The starting design was an antibody Fv modelled against a DUF2442 domain-containing protein from Pseudomonadota.

Target: MHKHNIRQAKYHDGYKIFLGFDDGLKGIVDLKNFIFNNSFSAFKRLQDKNQFKNFILENHTLAWGNDLDLAPEFLYDLLKKTIKN

Starting design: VH: EVQLVESGGGLIQPGGSLRLSCAASGLTVGLRLMSWVRQAPGKGLEWVSVIFRDGDTDYADSVKGRFTISRDNSKNTLYLQMNSLRAEDTAVYYCARGLLSFSSWGQGTLVTVSS VL: DIQMTQSPSSLSASVGDRVTITCQASQDISYLLNWYQQKPGKAPKLLIYDASNLHTGVPSRFSGSGSGTDFTFTISSLQPEDIATYYCQQGSGYTTTFGQGTRLEIK

Backbone model:
């Protein structure tokens, strides 16, 4: 299985983050639906934009502390879906 | 420095097939998004196809079902198999690094589809 | 698909002139727009990526600006070697699309 590493992450606006992966895939993902509609209860605090925008890159992916992070494979597939259509 | 060299272009009749190759040096094809971009004579640029690092592929609607992008990582080479060629496929075909921006380009290979 | 409309389709300018080319997207693409230079018989060359960033080795007389749907490419002082066709390209979707091009000539 191919591992995906995020090399750059920058807050855009709303619930959108610019991501750049080590293979050159890049773009803006919108995480609103994940956070509001299908997220685990642990992700509910990210509905607050101030909490959401305070991410870091940890272990080559998006993280918000307290072991709250997103799989880089999930973000890669979400970005591909975003840019493929 | 990055070098991309396309080959395999030529004159072909409608309905025919060609395979284009792009030999790369200065980058590793299997670690990058790689695309084909074409330009009909006197016309603008049109993206054709991409292969992602994980091997997933996608195509412009105008070529979907007829063209197949692939790579051979051991030869550091990108390919475009073009089947059921049409006159509107006549173009210079460029190999390019990227998708969302094209940071490196080959010099192109001409494909002419004419009866 | 996101359509990219470039203006003008061609222009002539004198050496030393400030040259401006615009690009309009049919929908919001944030800052994800690139500019390319293509000289006759040559492959395109990336000049500016993500609206305003100069690609490595590109002279500082080239610049870009804009976000959303309206983008501008500027040559601050036109040089003879800048004769080319210039393309914008949206990088917000995989079905990336280019503008129709702007042919720049020296009068």
């Amino acid at each position: 299985m191919h591992k995906h590493n995020i090399r750059q992450a920058k807050y855009h606006d709303g619930y959108k983050i610019f991501l750049g992966f080590d293979d050159g895939l890049k773009g803006i993902v919108d995480l609103k639906n994940f956070i509001f509609n299908n997220s685990f209860s642990a992700f509910k605090r990210l509905q607050d934009k101030n909490q959401f925008k305070n991410f870091i890159l940890e272990n080559h992916t998006l993280a918000w502390g307290n072991d709250l992070d997103l799989a880089p494979e999930f973000l890669y597939d979400l970005l591909k879906k975003t840019i493929k259509n | 420095e990055v070098q991309l060299v396309e080959s395999g272009g030529g004159l072909i009749q409608p309905g025919g097939s060609l395979r284009l190759s792009c030999a790369a040096s200065g980058l590793t094809v299997g670690l990058r998004l790689m695309s084909w971009v074409r330009q009909a004579p006197g016309k603008g640029l049109e993206w054709v196809s991409v292969i992602f690092r994980d091997g997933d592929t996608d195509y412009a609607d105008s070529v979907k079902g007829r063209f197949t992008i692939s790579r051979d990582n051991s030869k550091n080479t990108l390919y475009l198999q073009m089947n059921s060629l049409r006159a509107e496929d006549t173009a210079v075909y460029y190999c390019a690094r990227g998708l969302l921006s094209f940071s490196s380009w080959g010099q192109g290979t001409l494909v002419t589809v004419s009866s | 698909d996101i359509q990219m409309t470039q203006s003008p389709s061609s222009l002539s300018a004198s050496v030393g002139d400030r040259v401006t080319i615009t690009c309009q997207a049919s929908q919001d693409i944030s800052y994800l727009l690139n500019w390319y230079q293509q000289k006759p018989g040559k492959a395109p060359k990336l000049l500016i990526y993500d609206a305003s960033n100069l690609h490595t080795g590109v002279p500082s007389r080239f610049s870009g600006s804009g976000s959303g749907t309206d983008f501008t490419f500027t040559i601050s002082s036109l040089q003879p070697e800048d004769i080319a066709t210039y393309y914008c390209q949206q990088g917000s979707g995989y079905t990336t699309t280019f503008g129709q091009g702007t042919r720049l000539e020296i009068k």

VH lay against the target's Asp22, Asp23 and Leu25 and reached the helix carrying Lys80, Ile83 and Lys84. VL covered strand residues Phe18, Lys26 and Ile28 and met the end of that helix. Numbering runs sequentially along each chain, and residues without a VH or VL label belong to the target. All structures and outcomes came from computation, not from an assay.

## Design 1: CDR-H3

The edit was VH Leu99 to His, where the leucine only grazed Ile83. Predicted binding was essentially unaffected, and the edit was set aside. Histidine grazed Ile83 too, which suggested a peripheral position, although neighbouring VH Leu100 lost contact with Lys26.

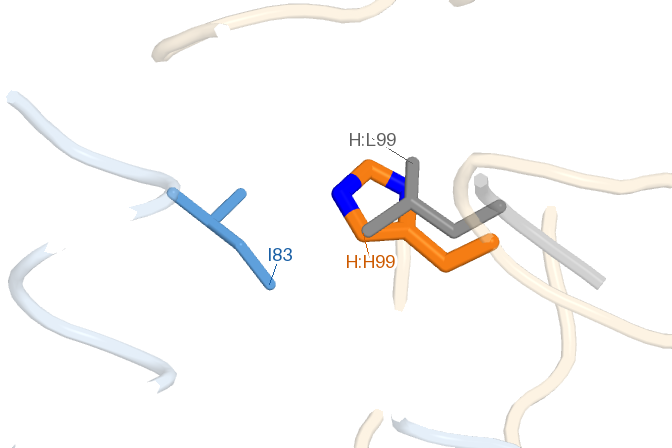
VH Leu99 to His beside Ile83, with the old side chain gray, the new one orange and target residues blue. Throughout, dashed lines are the polar contacts of just the one model drawn; the text goes by what most predictions agree on, which may be fewer bonds.

## Design 2: CDR-H2

VH Asp56, which formed salt bridges with Lys80 and Lys84, was changed to Pro. This appeared to compromise predicted binding, and it was dropped. The complex could not be placed reliably. Proline removes the charge and constrains the backbone, and either could have been responsible.

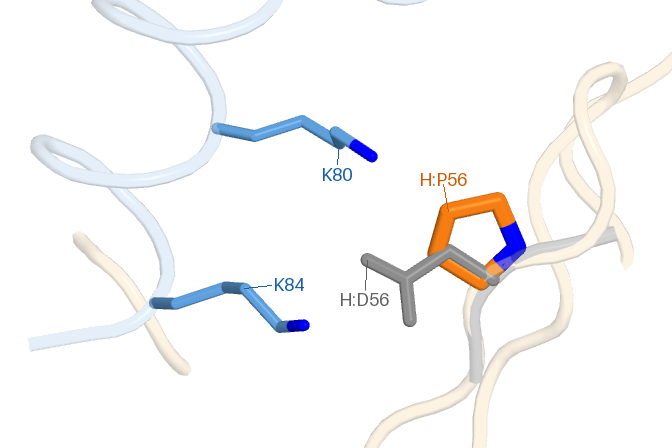
VH Asp56 to Pro, laid onto the earlier pose, with Lys80 and Lys84.

## Design 3: CDR-H1, CDR-H2 and CDR-L3

This design combined VH Leu33 to Phe, VH Arg53 to Gly and VL Tyr94 to Asp. VH Leu33 had rested on Asp23 and Leu25, with a backbone hydrogen bond to Asp23. VH Arg53 had paired with Asp22 and touched Asp23. VL Tyr94 had lain along Ile83, Lys84 and Asn85, its backbone bonded to Ile83.

The combination seemed to hurt modelled binding and was not kept. With no trustworthy pose, the loss could not be traced to one edit.

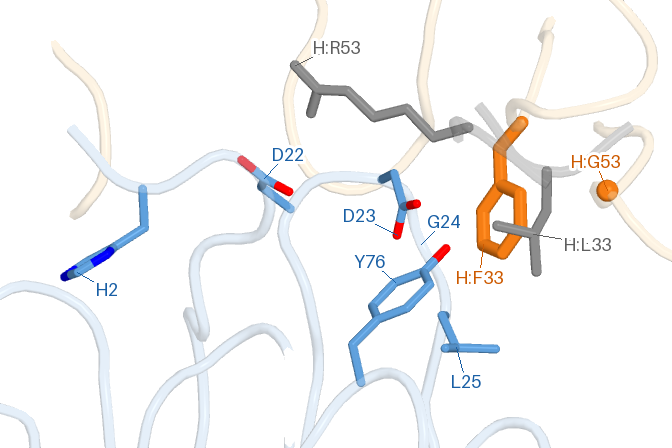
VH Leu33 to Phe and VH Arg53 to Gly, with Asp22, Asp23, Leu25 and Tyr76.

## Design 4: CDR-H2

VH Asp54 to Tyr replaced a carboxylate that paired with Lys80 but also sat near the like-charged Asp77. Interaction with the target was predicted to be disfavoured, so the aspartate stayed. The pose was uncertain, but the salt bridge may have been worth more than relief from the repulsion.

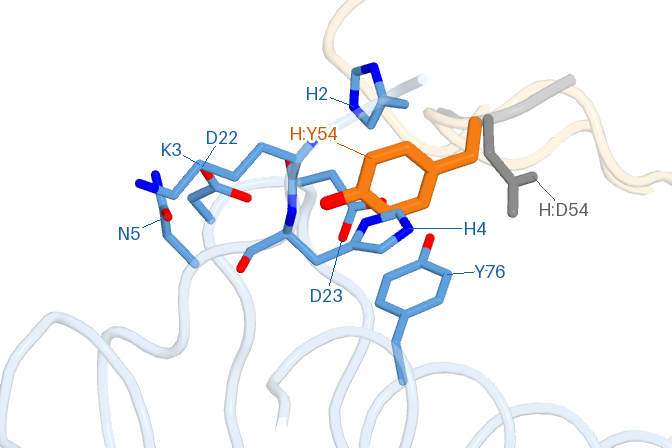
VH Asp54 to Tyr, laid onto the earlier pose, near His2, Lys3, His4 and Asp22.

## Design 5: CDR-L3

The edit was VL Gly93 to Lys, where the glycine had only brushed Ile83. With it, the Fv became a much tighter predicted binder, and this became the working design.

The lysine hydrogen-bonded to the backbone of Thr82 and lay against Ile83 and Asn85. It probably suited the C-terminal end of the helix, where exposed carbonyls welcome a positive donor. VL Tyr94 gained a backbone bond to Asn85, and VL Tyr31 reached Ile28. VH Asp54 escaped Asp77, while VH Phe52 lost Leu25 and VH Asp56 lost its bridge to Lys84.

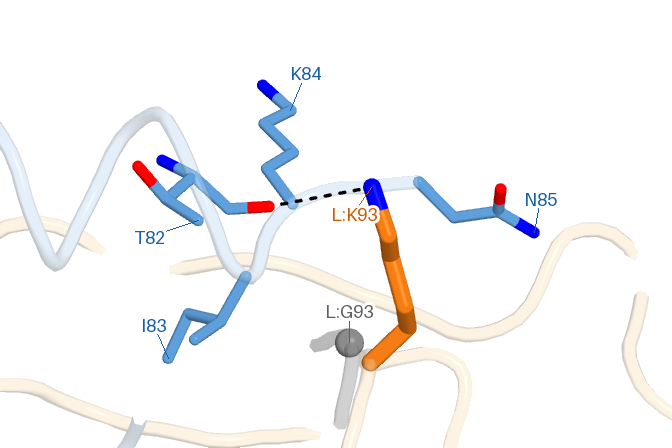
VL Gly93 to Lys, with Thr82, Ile83, Lys84 and Asn85.

## Design 6: CDR-H2 and CDR-L3

VH Phe52 to Leu was paired with VL Lys93 to Asp. The phenylalanine had leaned on Lys80, and the lysine had held the helix end. Predicted binding was far worse, and neither edit was kept.

The pose shifted. Leucine still met Lys80, but aspartate kept only Ile83, losing the Thr82 bond. The VH Asp58 bridge to Lys84 and the VL Tyr94 bond to Asn85 also went. A carboxylate facing backbone carbonyls was a plausible culprit, though the edits were not separated.

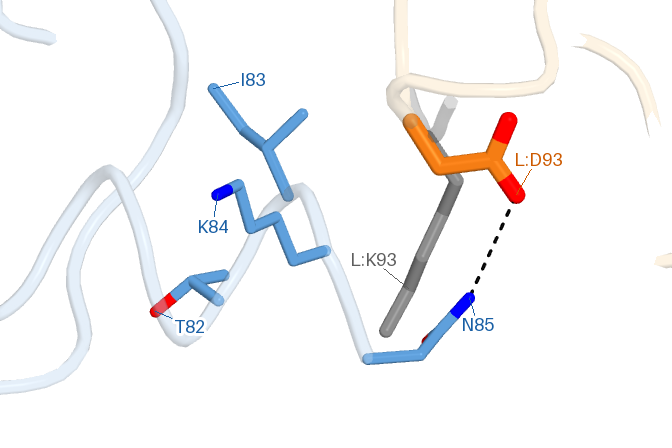
VL Lys93 to Asp, with Thr82 through Asn85.

## Design 7: CDR-L1 and CDR-L3

The edits were VL Ser30 to Phe, VL Leu32 to Val and VL Tyr94 to Asp. The serine had skimmed His12 and Ile28, the leucine had covered Phe18 and Ile28, and the tyrosine had run along Ile83 to Asn85. Together they appeared to compromise predicted binding severely and were discarded. No dependable pose emerged. VL Asp94 had now featured in two weaker designs, but never alone.

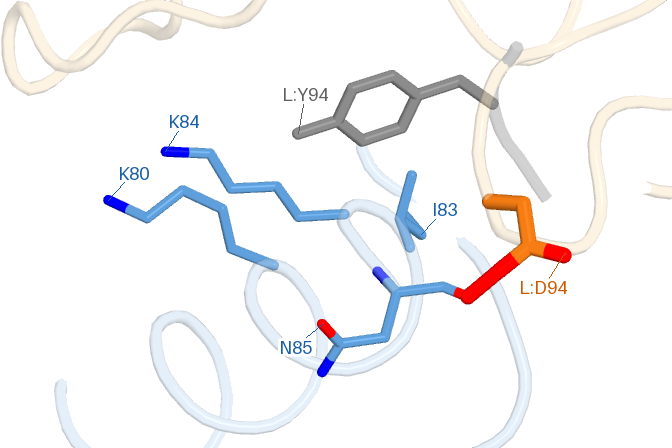
VL Tyr94 to Asp, with Lys80, Ile83, Lys84 and Asn85.

## Design 8: CDR-H2 and CDR-L3

VH Arg53 to Gly came with VL Lys93 to Gln. The arginine had engaged Asp22, Asp23 and the Lys3 backbone, and the lysine Thr82, Ile83 and Asn85. The pair seemed to hurt modelled binding, and the working design stood.

Glycine offered only a backbone hydrogen bond to Asp23. Glutamine kept Ile83 and Asn85 but missed Thr82, again suggesting that the lysine's charged tip mattered, though either edit could have contributed. New contacts elsewhere, including VL Ser30 with His12, came alongside losses at Phe18 and Asn85.

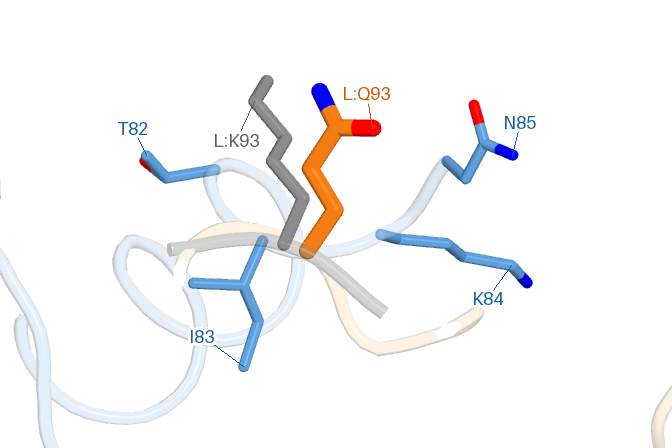
VL Lys93 to Gln, with Thr82 through Asn85.

## Design 9: CDR-H1 and CDR-H3

VH Leu33 to Phe and VH Leu100 to Asn altered leucines that rested on Asp23 and Leu25, and on Lys26 and Ile83, respectively. Interaction was predicted to be strongly disfavoured, and both leucines stayed. The pose was unresolved, so crowding by the ring and loss of hydrophobic contact at VH 100 both remained possible.

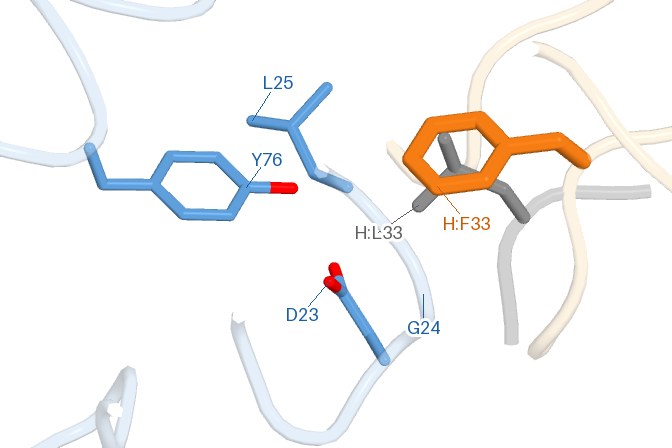
VH Leu33 to Phe, with Asp23, Gly24, Leu25 and Tyr76.

## Design 10: CDR-H2

VH Asp54 to Tyr and VH Asp58 to Gly replaced the salt-bridge partners of Lys80 and Lys84. The Fv became a much weaker predicted binder, and the edits were dropped.

Tyrosine met His2 and His4 and bonded to the Lys3 backbone, while glycine made no lasting contact. These N-terminal contacts apparently could not replace charge pairing with the helix, consistent with design 4.

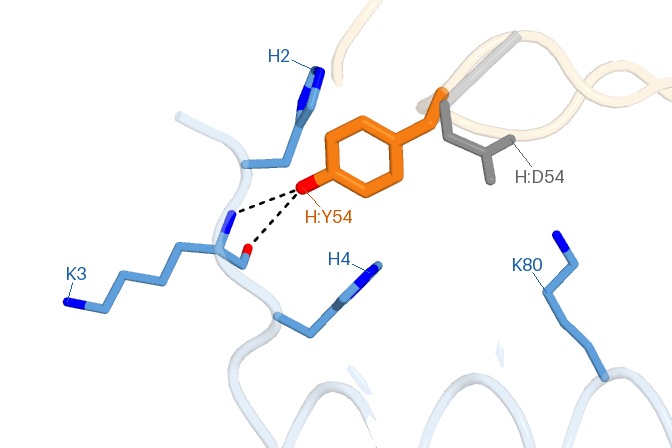
VH Asp54 to Tyr, with His2, Lys3, His4 and Lys80.

## Design 11: CDR-H3

VH Leu100 to Trp changed the residue lying against Lys26 and Ile83. Predicted binding was far worse, so the leucine was retained. No reliable pose showed why, but the indole may have been too large for the space between strand and helix.

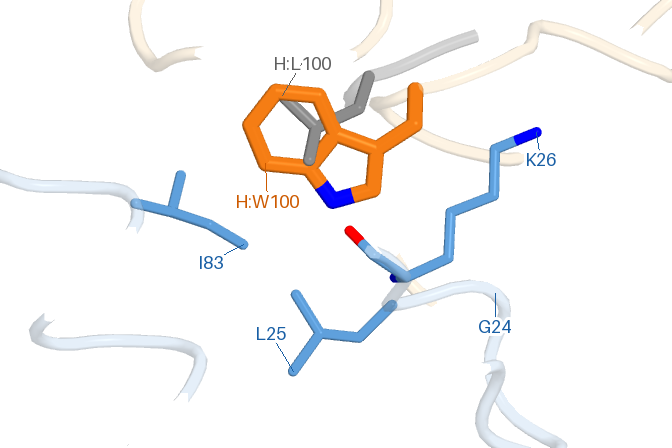
VH Leu100 to Trp, with Gly24, Leu25, Lys26 and Ile83.

## Design 12: CDR-L1

The edits were VL Ser30 to Tyr and VL Tyr31 to Phe. The serine had lightly touched His12 and Ile28, and the tyrosine had sat on Phe18 and Ile28. The pair appeared to boost predicted binding, and both entered the working design.

VL Tyr30 settled on His12 and Ile28 and hydrogen-bonded to Lys16. VL Phe31 kept the old contacts and added His12, while VH Arg53 lost its bond to Lys3. Fuller aromatic coverage of the strands probably explained the gain, though neither edit was tested alone.

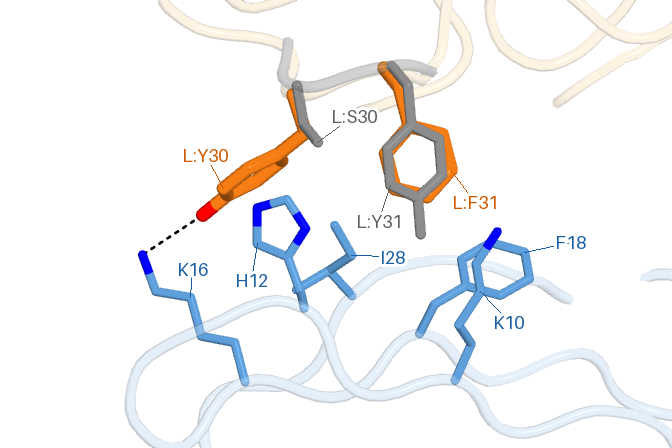
VL Ser30 to Tyr and VL Tyr31 to Phe, with His12, Lys16, Phe18 and Ile28.

## Design 13: CDR-L1, framework and CDR-L3

This design combined VL Leu32 to Glu, VL Tyr49 to Ser and VL Tyr94 to Phe. The leucine had contacted Phe18, framework VL Tyr49 had grazed Lys26, and VL Tyr94 had followed Ile83 to Asn85. The set seemed to hurt modelled binding and was left behind.

Glutamate made only glancing contacts around Phe18, and serine still grazed Lys26. Phenylalanine kept Lys84 and the Ile83 backbone bond but lost Asn85. VL Tyr30 also lost its Lys16 bond, although VH Asp56 regained Lys84. Charge on a hydrophobic patch was a likely cost, but was not isolated.

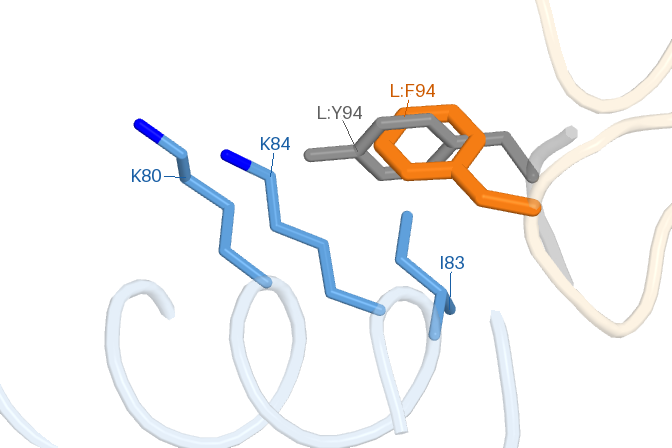
VL Tyr94 to Phe, with Lys80, Ile83 and Lys84.

## Design 14: CDR-H1 and CDR-H2

The edits were VH Leu31 to Ser, VH Phe52 to Tyr and VH Arg53 to Ser. The leucine had brushed Asp23, the phenylalanine had leaned on Lys80, and the arginine had engaged Asp22 and Asp23. Interaction was predicted to be favoured, and all three joined the working design.

VH Ser31 remained peripheral, VH Tyr52 spanned Lys80 and Lys84, and VH Ser53 hydrogen-bonded to Asp23. VH Asp56 recovered its Lys84 bridge, while VL Lys93 and VL Tyr94 loosened from Asn85. Closer engagement of the lysines may have helped. No edit could be credited alone, but the Asp22 salt bridge was dispensable here.

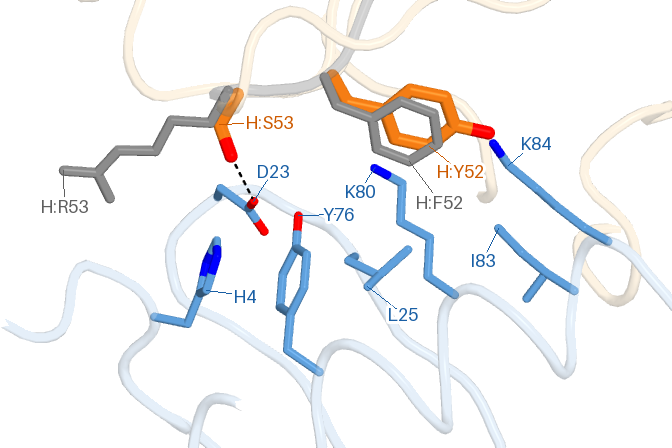
VH Phe52 to Tyr and VH Arg53 to Ser, with Asp23, Leu25, Lys80 and Lys84.

## Design 15: CDR-L3

VL Ser92, in faint contact with Ile83, was changed to Asp. The Fv became neither a tighter nor a weaker predicted binder, and the serine stayed. Aspartate was just as marginal, probably explaining the tolerance, although VH Leu100 lost contact with Ile83.

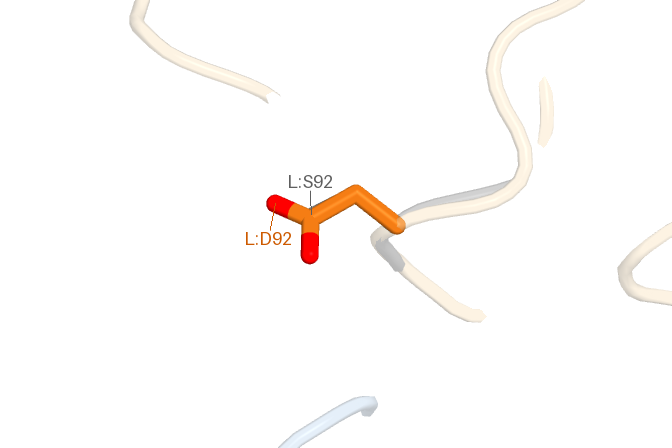
VL Ser92 to Asp, with no target residue close enough to be drawn.

## What the predictions favoured

Design 14 was the best overall, with a confidently modelled interface and far better predicted binding than the start. It carried VH Ser31, Tyr52 and Ser53, and VL Tyr30, Phe31 and Lys93.

Final design: VH: EVQLVESGGGLIQPGGSLRLSCAASGLTVGSRLMSWVRQAPGKGLEWVSVIYSDGDTDYADSVKGRFTISRDNSKNTLYLQMNSLRAEDTAVYYCARGLLSFSSWGQGTLVTVSS VL: DIQMTQSPSSLSASVGDRVTITCQASQDIYFLLNWYQQKPGKAPKLLIYDASNLHTGVPSRFSGSGSGTDFTFTISSLQPEDIATYYCQQGSKYTTTFGQGTRLEIK

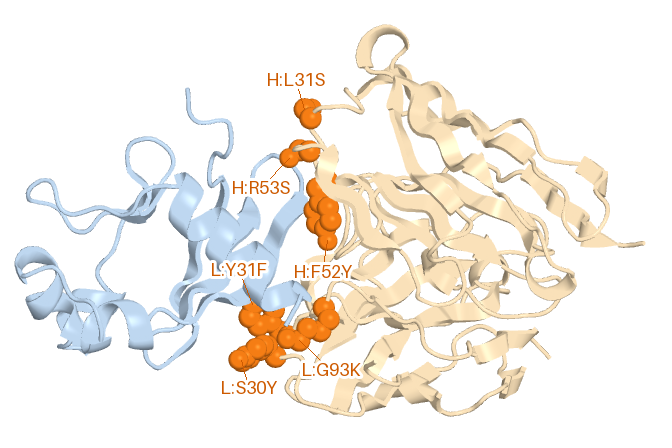
The final complex, with the target pale blue, the binder pale orange and side chains differing from the start as orange spheres.

At the helix end, the predictions favoured a long, positive donor at VL 93, the only edit that helped on its own, with VL Tyr94 alongside. Lys80 and Lys84 suited carboxylates at VH 54, 56 and 58 and an aromatic ring at VH 52. The strand face around His12, Phe18 and Ile28 suited aromatics at VL 30 and 31 beside VL Leu32, with VL Asp50 and VH Ser101 meeting Lys26. Leucines at VH 33 and 100 covered Leu25, and a small hydroxyl at VH 53 sufficed for Asp23.

The predictions argued against removing the CDR-H2 carboxylates or putting tryptophan at VH 100. On weaker evidence from combined edits, they also disfavoured phenylalanine at VH 33, asparagine at VH 100 and acids at VL 32, 93 or 94. The edits tried at peripheral VH 99 and VL 92 made little difference.